# Tuning a nanobody against an SCP2 domain-containing protein

The target is an SCP2 domain-containing protein from a Gammaproteobacteria bacterium.

Target sequence: MTRDECREELRKNFFAAAATEYDVFIGLTVQDQQLCCHVSGEGIDFVTNPPDVNFSFKSWEAVWGLLLGDMDPIAAFMAGQFRSDGYLTLLFLVLAIFRSPNRPQIPD

Starting nanobody and first template (both chains are numbered sequentially): QVQLVESGGGSVQAGGSLRLSCAASGYTDGIFLIAWFRQAPGKGDERVAVIFIDDGTTNYADSVKGRFTISQDNAKNTVYLQMNSLKPEDTALYYCASIDKRATSPDDVNWGQGTQVTVSS

Co-folded model of the target and the binder:
């Protein structure tokens, strides 16, 4: 999976109703590539602004699996599939924005 | 530093029960969560159960829902995994891990050494 493929998957599957209370810049980094997502109740845009929070991943497949799939976030973190530039608790903000309320998720 | 010591493993017949303990020592006030993992021969690691220390919220793998229960005794800094209705497929090395509230990377995870569980037919 490429950055551009992952971006289109995120755009296609974004659920704006989950983001009505937020206006944030979320960084998703794989090696030397980044997506910066501007997320709000109006939708998702991909921008060049500095992110408010950044997560570094091993692969774009891991980005997709965590944000849109059913990857276990705790197992993925412990297996080293991503790291955060802030506290791990910021992960729950990201999951609340991207994952459907009807998906299995770790409690806030 | 946090240190984790598992106990309670052993051999049981299918349908039996075991209770595992994960005792935490050191700087335990900062622990965000404790999780139980298992590794069976020829399989990758599976996150079996997790408990978030401050609010007691839990989550389980689908393979163990309804059979396993994670709980905490904060007075003893110990987390338990009650394993009921055990199956041969539950045979694995069980180990606990903790993540501190300030963790940012996998290197910040504290791992126990593990305790063996063997379930025979």

Every structure and outcome here is a computed prediction, with no binding measurements behind it.

## R102V+S105A

Q: What does R102V+S105A do in the nanobody's CDR3 loop?

A: The candidate ranks about level with the template, which stays. V102 rests against target Y87 as arginine does, suggesting that this contact needs no charge. A105 gives up serine's contact with target R83 and only grazes F77.

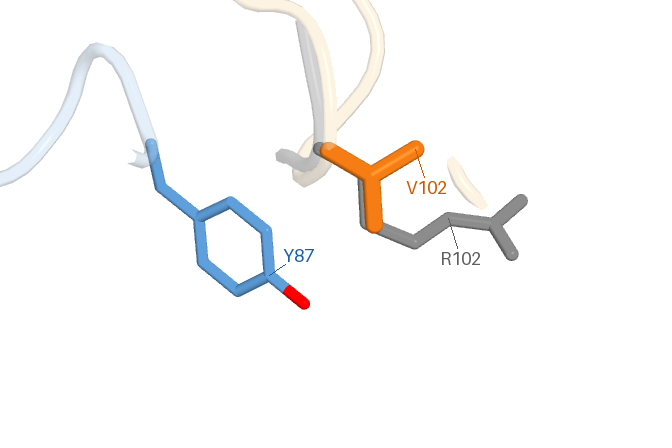
R102V beside target Y87, with the old side chain gray, the new one orange and the target blue. These views use one predicted model apiece and draw its polar contacts as dashes; the description keeps to bonds found in a majority of the models.

## T104W

Q: How does T104W, also in CDR3, fare?

A: It ranks worse and is dropped. T104 forms a backbone-to-backbone hydrogen bond with S84, on a target strand. With tryptophan, the model cannot place the nanobody reliably, perhaps because the large ring is hard to accommodate beside that pairing.

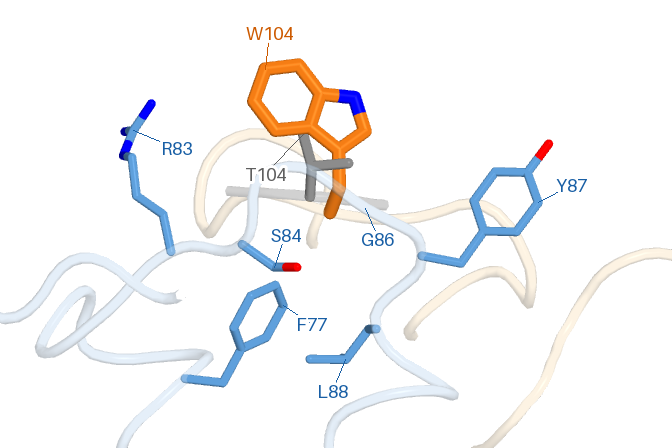
T104W near target R83, S84 and Y87.

## S105D

Q: What follows from S105D in CDR3?

A: This substitution is predicted to boost binding and enters the template. Serine merely lies against target R83, whereas aspartate forms a salt bridge with it. Pairing opposite charges is the likely source of the gain.

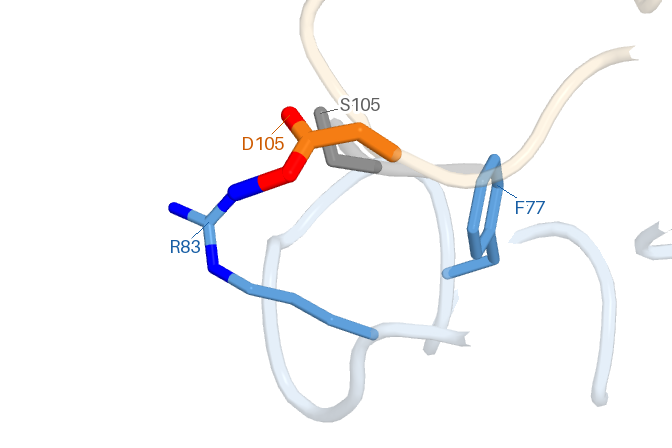
S105D with target F77 and R83.

## F32L+P106S+V109T

Q: How does F32L+P106S+V109T, spanning CDR1 and CDR3, compare?

A: The modelled interface improves, and all three carry forward. L32 keeps target T89 but loses F92, S106 meets M78 where proline meets F77, and T109 retains both F77 and M78. Binder A103 gains target F77, while binder T104 leaves Y87 and D105 loses its salt bridge. These mixed changes do not clearly explain the gain.

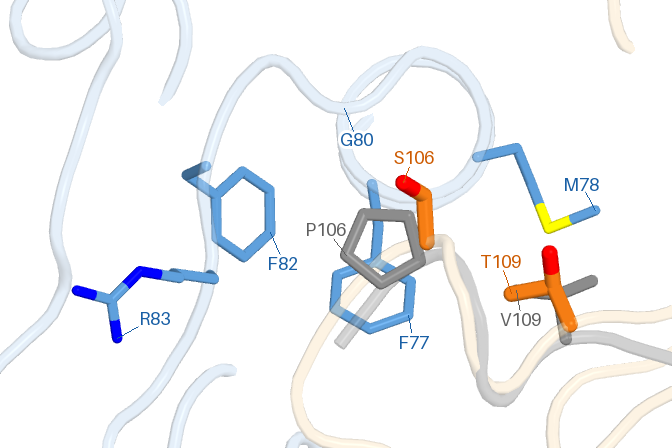
P106S and V109T near target F77, M78 and G80.

## R102H+T104V

Q: What happens with R102H+T104V in CDR3?

A: The candidate is more likely to bind, by the model, and becomes the template. H102 trades target Y87 for a light touch on G86, while V104 preserves the backbone bond to S84. Binder A103 switches its hydrogen bond from target L88 to S84, and the salt bridge between D105 and target R83 returns. The loop may sit better along the strand, though neither substitution can be credited alone.

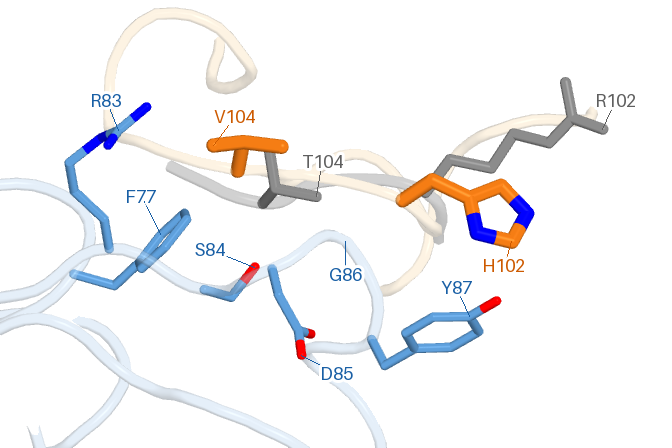
T104V and R102H with target R83, S84, G86 and Y87.

## L33F+V50I+T109I

Q: What comes of L33F+V50I+T109I, one substitution in each CDR?

A: It ranks far worse, so the template stands. Binder L33 and V50 both touch target I74, and T109 lies against F77 and M78. The candidate has no dependable modelled arrangement. Enlarging all three side chains may crowd this helical patch, but the culprit is unknown.

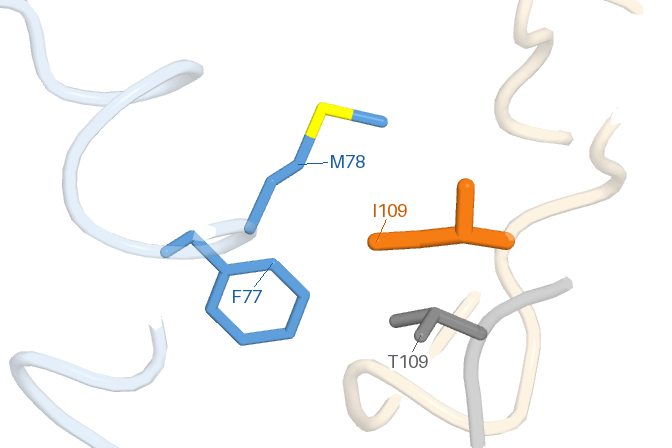
T109I beside target F77 and M78.

## F52N+S98F+V104N

Q: Where does F52N+S98F+V104N, in CDR2 and CDR3, leave the design?

A: The modelled interface deteriorates sharply, and the candidate is discarded. N52 loses the contact with target F92, and F98 lacks even serine's faint touch on M78. N104 adds a hydrogen bond to target S84, but binder A103 loses its own and I99 leaves F77. Lost hydrophobic contact plausibly outweighs the additions, which include binder L33 reaching target F92.

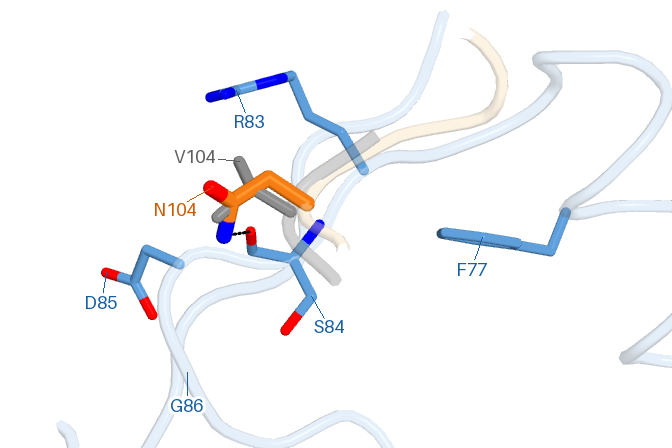
V104N with target R83, S84 and D85.

## A103V+V104T+D105E

Q: How do the neighbouring CDR3 substitutions A103V+V104T+D105E perform?

A: Together they are predicted to diminish binding greatly, and none is kept. V103 touches target F77 and L88, hydrogen-bonding to L88 instead of S84, while T104 keeps the S84 backbone pairing. E105 still touches target R83 but forms no salt bridge, and binder A97 loses M78. Extra bulk at 103 or the longer acid may shift the loop unfavorably.

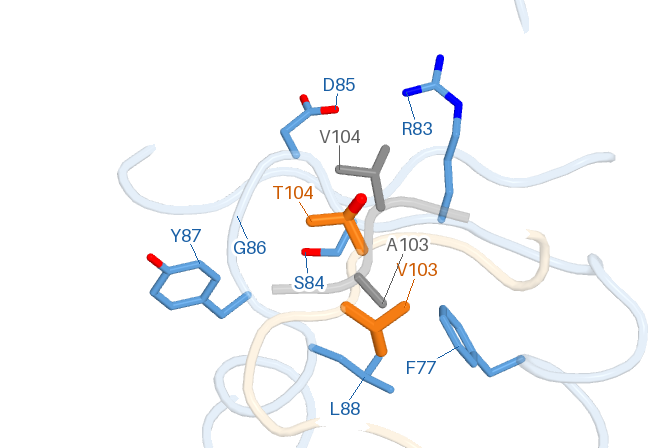
A103V and V104T near target F77, S84 and L88.

## I53T+D108E

Q: What is the effect of I53T+D108E, in CDR2 and CDR3?

A: The candidate ranks worse and is set aside. Neither position touches the target consistently, before or after. Elsewhere, binder H102 gains target Y87, but A97 loses M78 and A103 loses its bond to S84. The effect is presumably indirect, through loop shape.

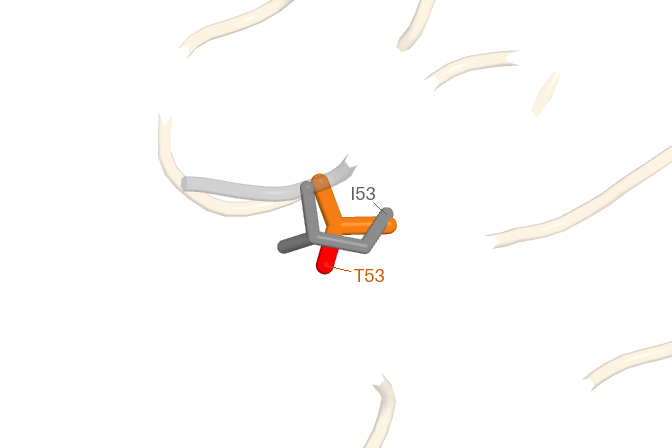
I53T, with no target residue close enough to be drawn.

## I99V+S106G+T109A

Q: How does CDR3 respond to I99V+S106G+T109A?

A: This candidate is less likely to bind, by the model, and the template remains. V99 keeps target F77 and M78, G106 swaps M78 contact for a backbone bond to F77, and A109 retains only M78. Binder L32 gains target L88, but A97 loses M78. Three smaller side chains probably cover the hydrophobic helix less fully.

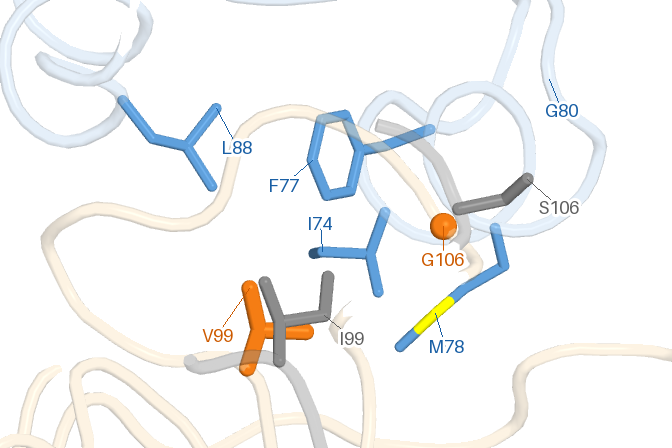
I99V and S106G around target F77, M78 and L88.

## V104Y

Q: What does V104Y do in CDR3?

A: The modelled interface deteriorates, so valine stays. Tyrosine preserves the backbone bond to target S84 and adds contact with D85. That extra contact does not explain the decline, though the tryptophan result also suggests that bulk suits this position poorly.

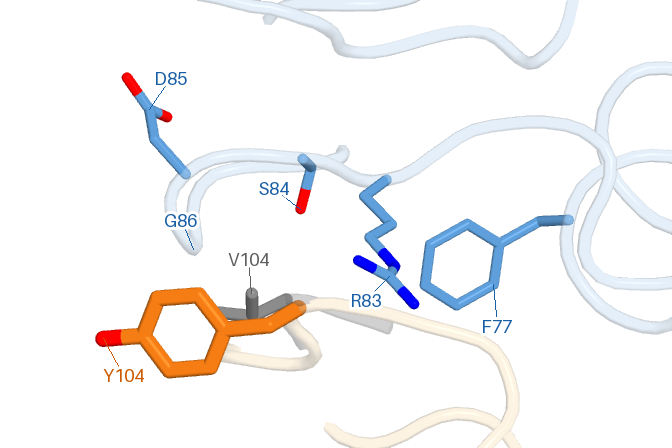
V104Y beside target S84 and D85.

## F52I+D54E+I99L

Q: How does F52I+D54E+I99L, in CDR2 and CDR3, measure up?

A: It ranks better and becomes the template. I52 maintains contact with target F92, position 54 makes no lasting contact either way, and L99 adds L88 to F77 and M78. Binder L32 gains target L88 and F92, and K101 forms a backbone bond with L88.

Meanwhile, binder V50 leaves target I74, T109 leaves F77, and R47 keeps only its salt bridge to D72. A closer fit around target L88 may outweigh these losses, but no substitution is isolated.

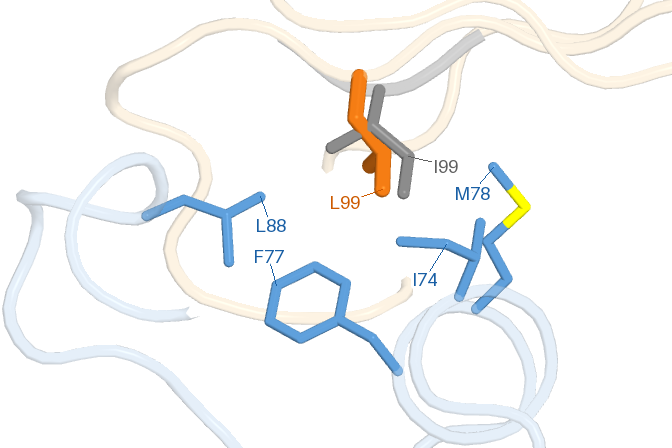
I99L among target I74, F77, M78 and L88.

## L32Q+T109N

Q: What results from L32Q+T109N, in CDR1 and CDR3?

A: The candidate is much less likely to bind, by the model, and is dropped. L32 lies against target L88, T89 and F92, and T109 against M78. With both replaced, the predicted placement becomes unreliable. Polar amides probably suit these largely hydrophobic surfaces poorly, though either could be responsible.

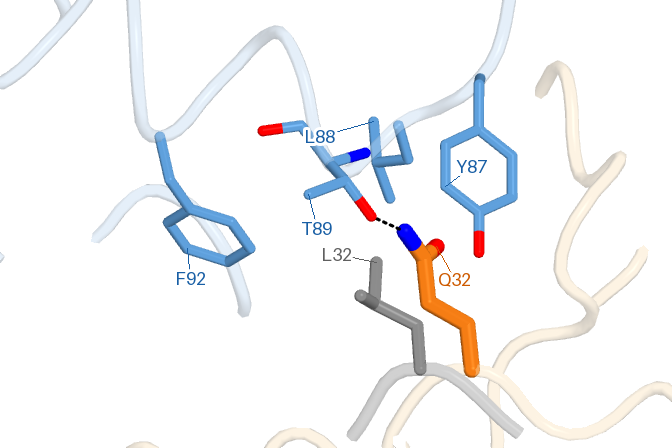
L32Q near target L88, T89 and F92.

## K101R

Q: What about K101R in CDR3?

A: Predicted binding is essentially unchanged, and the template keeps lysine. Both residues hydrogen-bond to target L88 through the backbone, which probably explains why the two basic side chains are interchangeable.

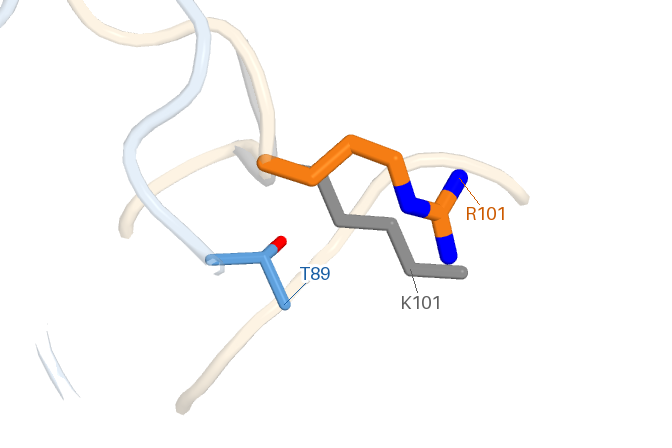
K101R beside target T89.

## L33F

Q: How does L33F fare alone in CDR1?

A: It ranks about the same and is not adopted. Leucine touches target I74, and phenylalanine reaches M78 and F92 as well. The ring evidently fits, but broader contact brings no clear predicted gain.

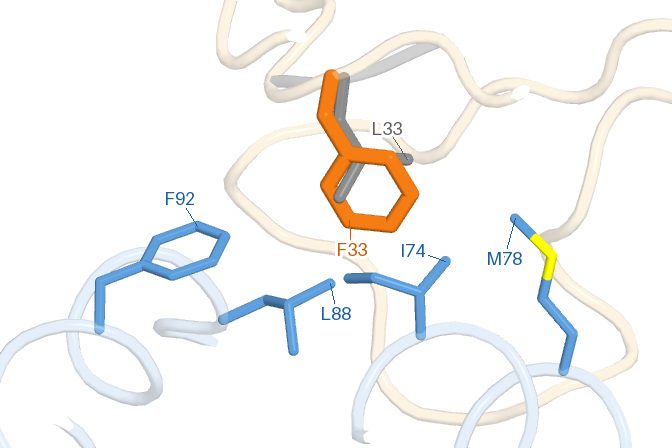
L33F with target I74, M78 and F92.

## L33F+L99Q+S106Q

Q: What happens with L33F+L99Q+S106Q, across CDR1 and CDR3?

A: The modelled interface deteriorates severely, and the template stands. F33 makes the same contacts as it does alone, so suspicion falls on the glutamines. Q99 keeps target F77 and L88 but loses M78, Q106 touches M78 and G80, and binder K101 gains T89. An amide in the hydrophobic site at 99 is a plausible cost, although Q106 may contribute.

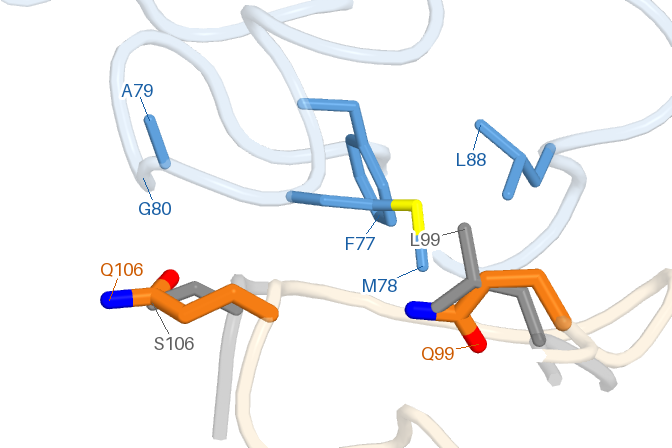
S106Q and L99Q near target F77, M78, G80 and L88.

## L33F+A103T

Q: And how does L33F+A103T, in the same two loops, compare?

A: It ranks far worse and is discarded. In the template, A103 nestles against target F77 and hydrogen-bonds to S84, but the candidate yields no trustworthy complex. Since L33F alone is neutral, A103T is the likelier cause. Valine here also belongs to a much poorer candidate, hinting that branched side chains disturb the fit.

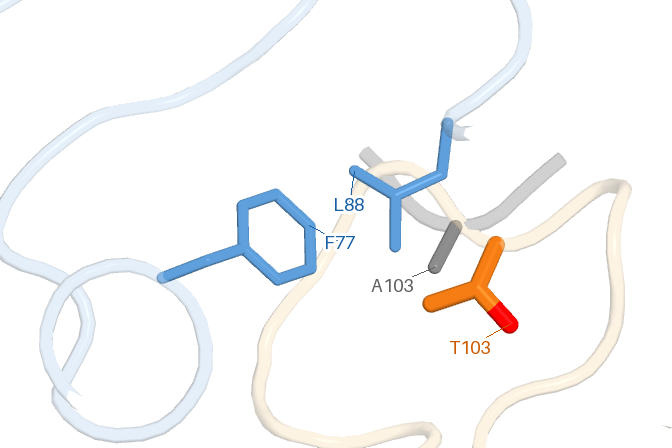
A103T beside target F77 and L88.

## V104R

Q: What follows from V104R in CDR3?

A: It is predicted to diminish binding, so valine remains. Arginine keeps the backbone bond to target S84, touches D85 and hydrogen-bonds to that residue's backbone. However, binder A103 loses its bond to S84, and D105 loses its salt bridge to R83. The long side chain appears to gain contacts at its neighbours' expense.

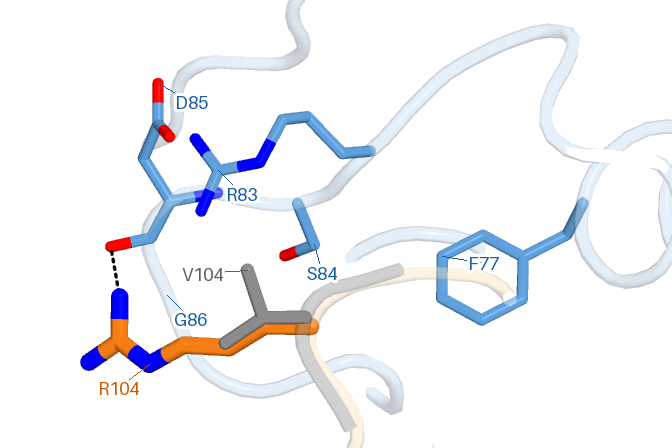
V104R with target R83, S84 and D85.

## The resulting design

The best design is the template established by F52I+D54E+I99L, which also carries F32L+R102H+T104V+S105D+P106S+V109T. It ranks far better than the start, and its interface is predicted with confidence.

Final sequence: QVQLVESGGGSVQAGGSLRLSCAASGYTDGILLIAWFRQAPGKGDERVAVIIIEDGTTNYADSVKGRFTISQDNAKNTVYLQMNSLKPEDTALYYCASLDKHAVDSDDTNWGQGTQVTVSS

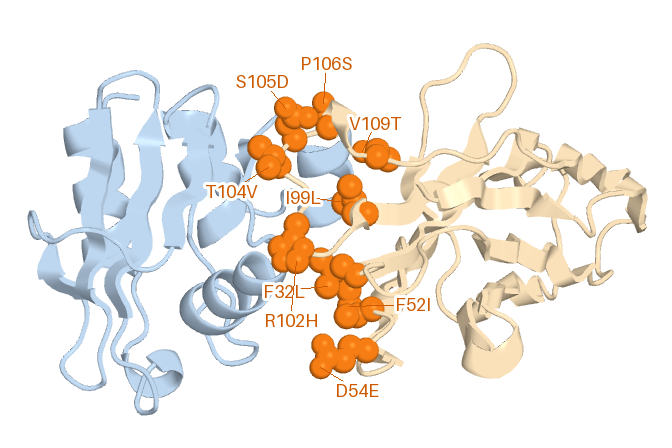
The whole final complex, with the target pale blue, the binder pale orange and side chains that differ from the start as orange spheres.

## What this target wants

The predictions favor hydrophobic cover for the target's helices. Binder L99 spans target F77, M78 and L88, while binder F37, A97, S106, T109 and W111 also meet M78. Binder L32 and I52 share target F92, and either leucine or phenylalanine serves at 33, against target I74.

They also favor backbone hydrogen bonds from CDR3: binder 101, as lysine or arginine, to target L88, and binder 103 and 104 to target S84. Compact side chains do best at the latter two positions, with alanine at 103 and valine at 104. Salt bridges join binder R47 to target D72 and binder D105 to target R83, and S105D is the only substitution that improves the ranking in isolation.

The clearest things to avoid are tryptophan, tyrosine and arginine at 104. Amides at 32, 52, 99 or 109, branching at 103 and glutamate at 105 are also suspect, though they appear only in combinations. Extra contacts alone do not ensure better predicted binding, especially when they displace existing ones.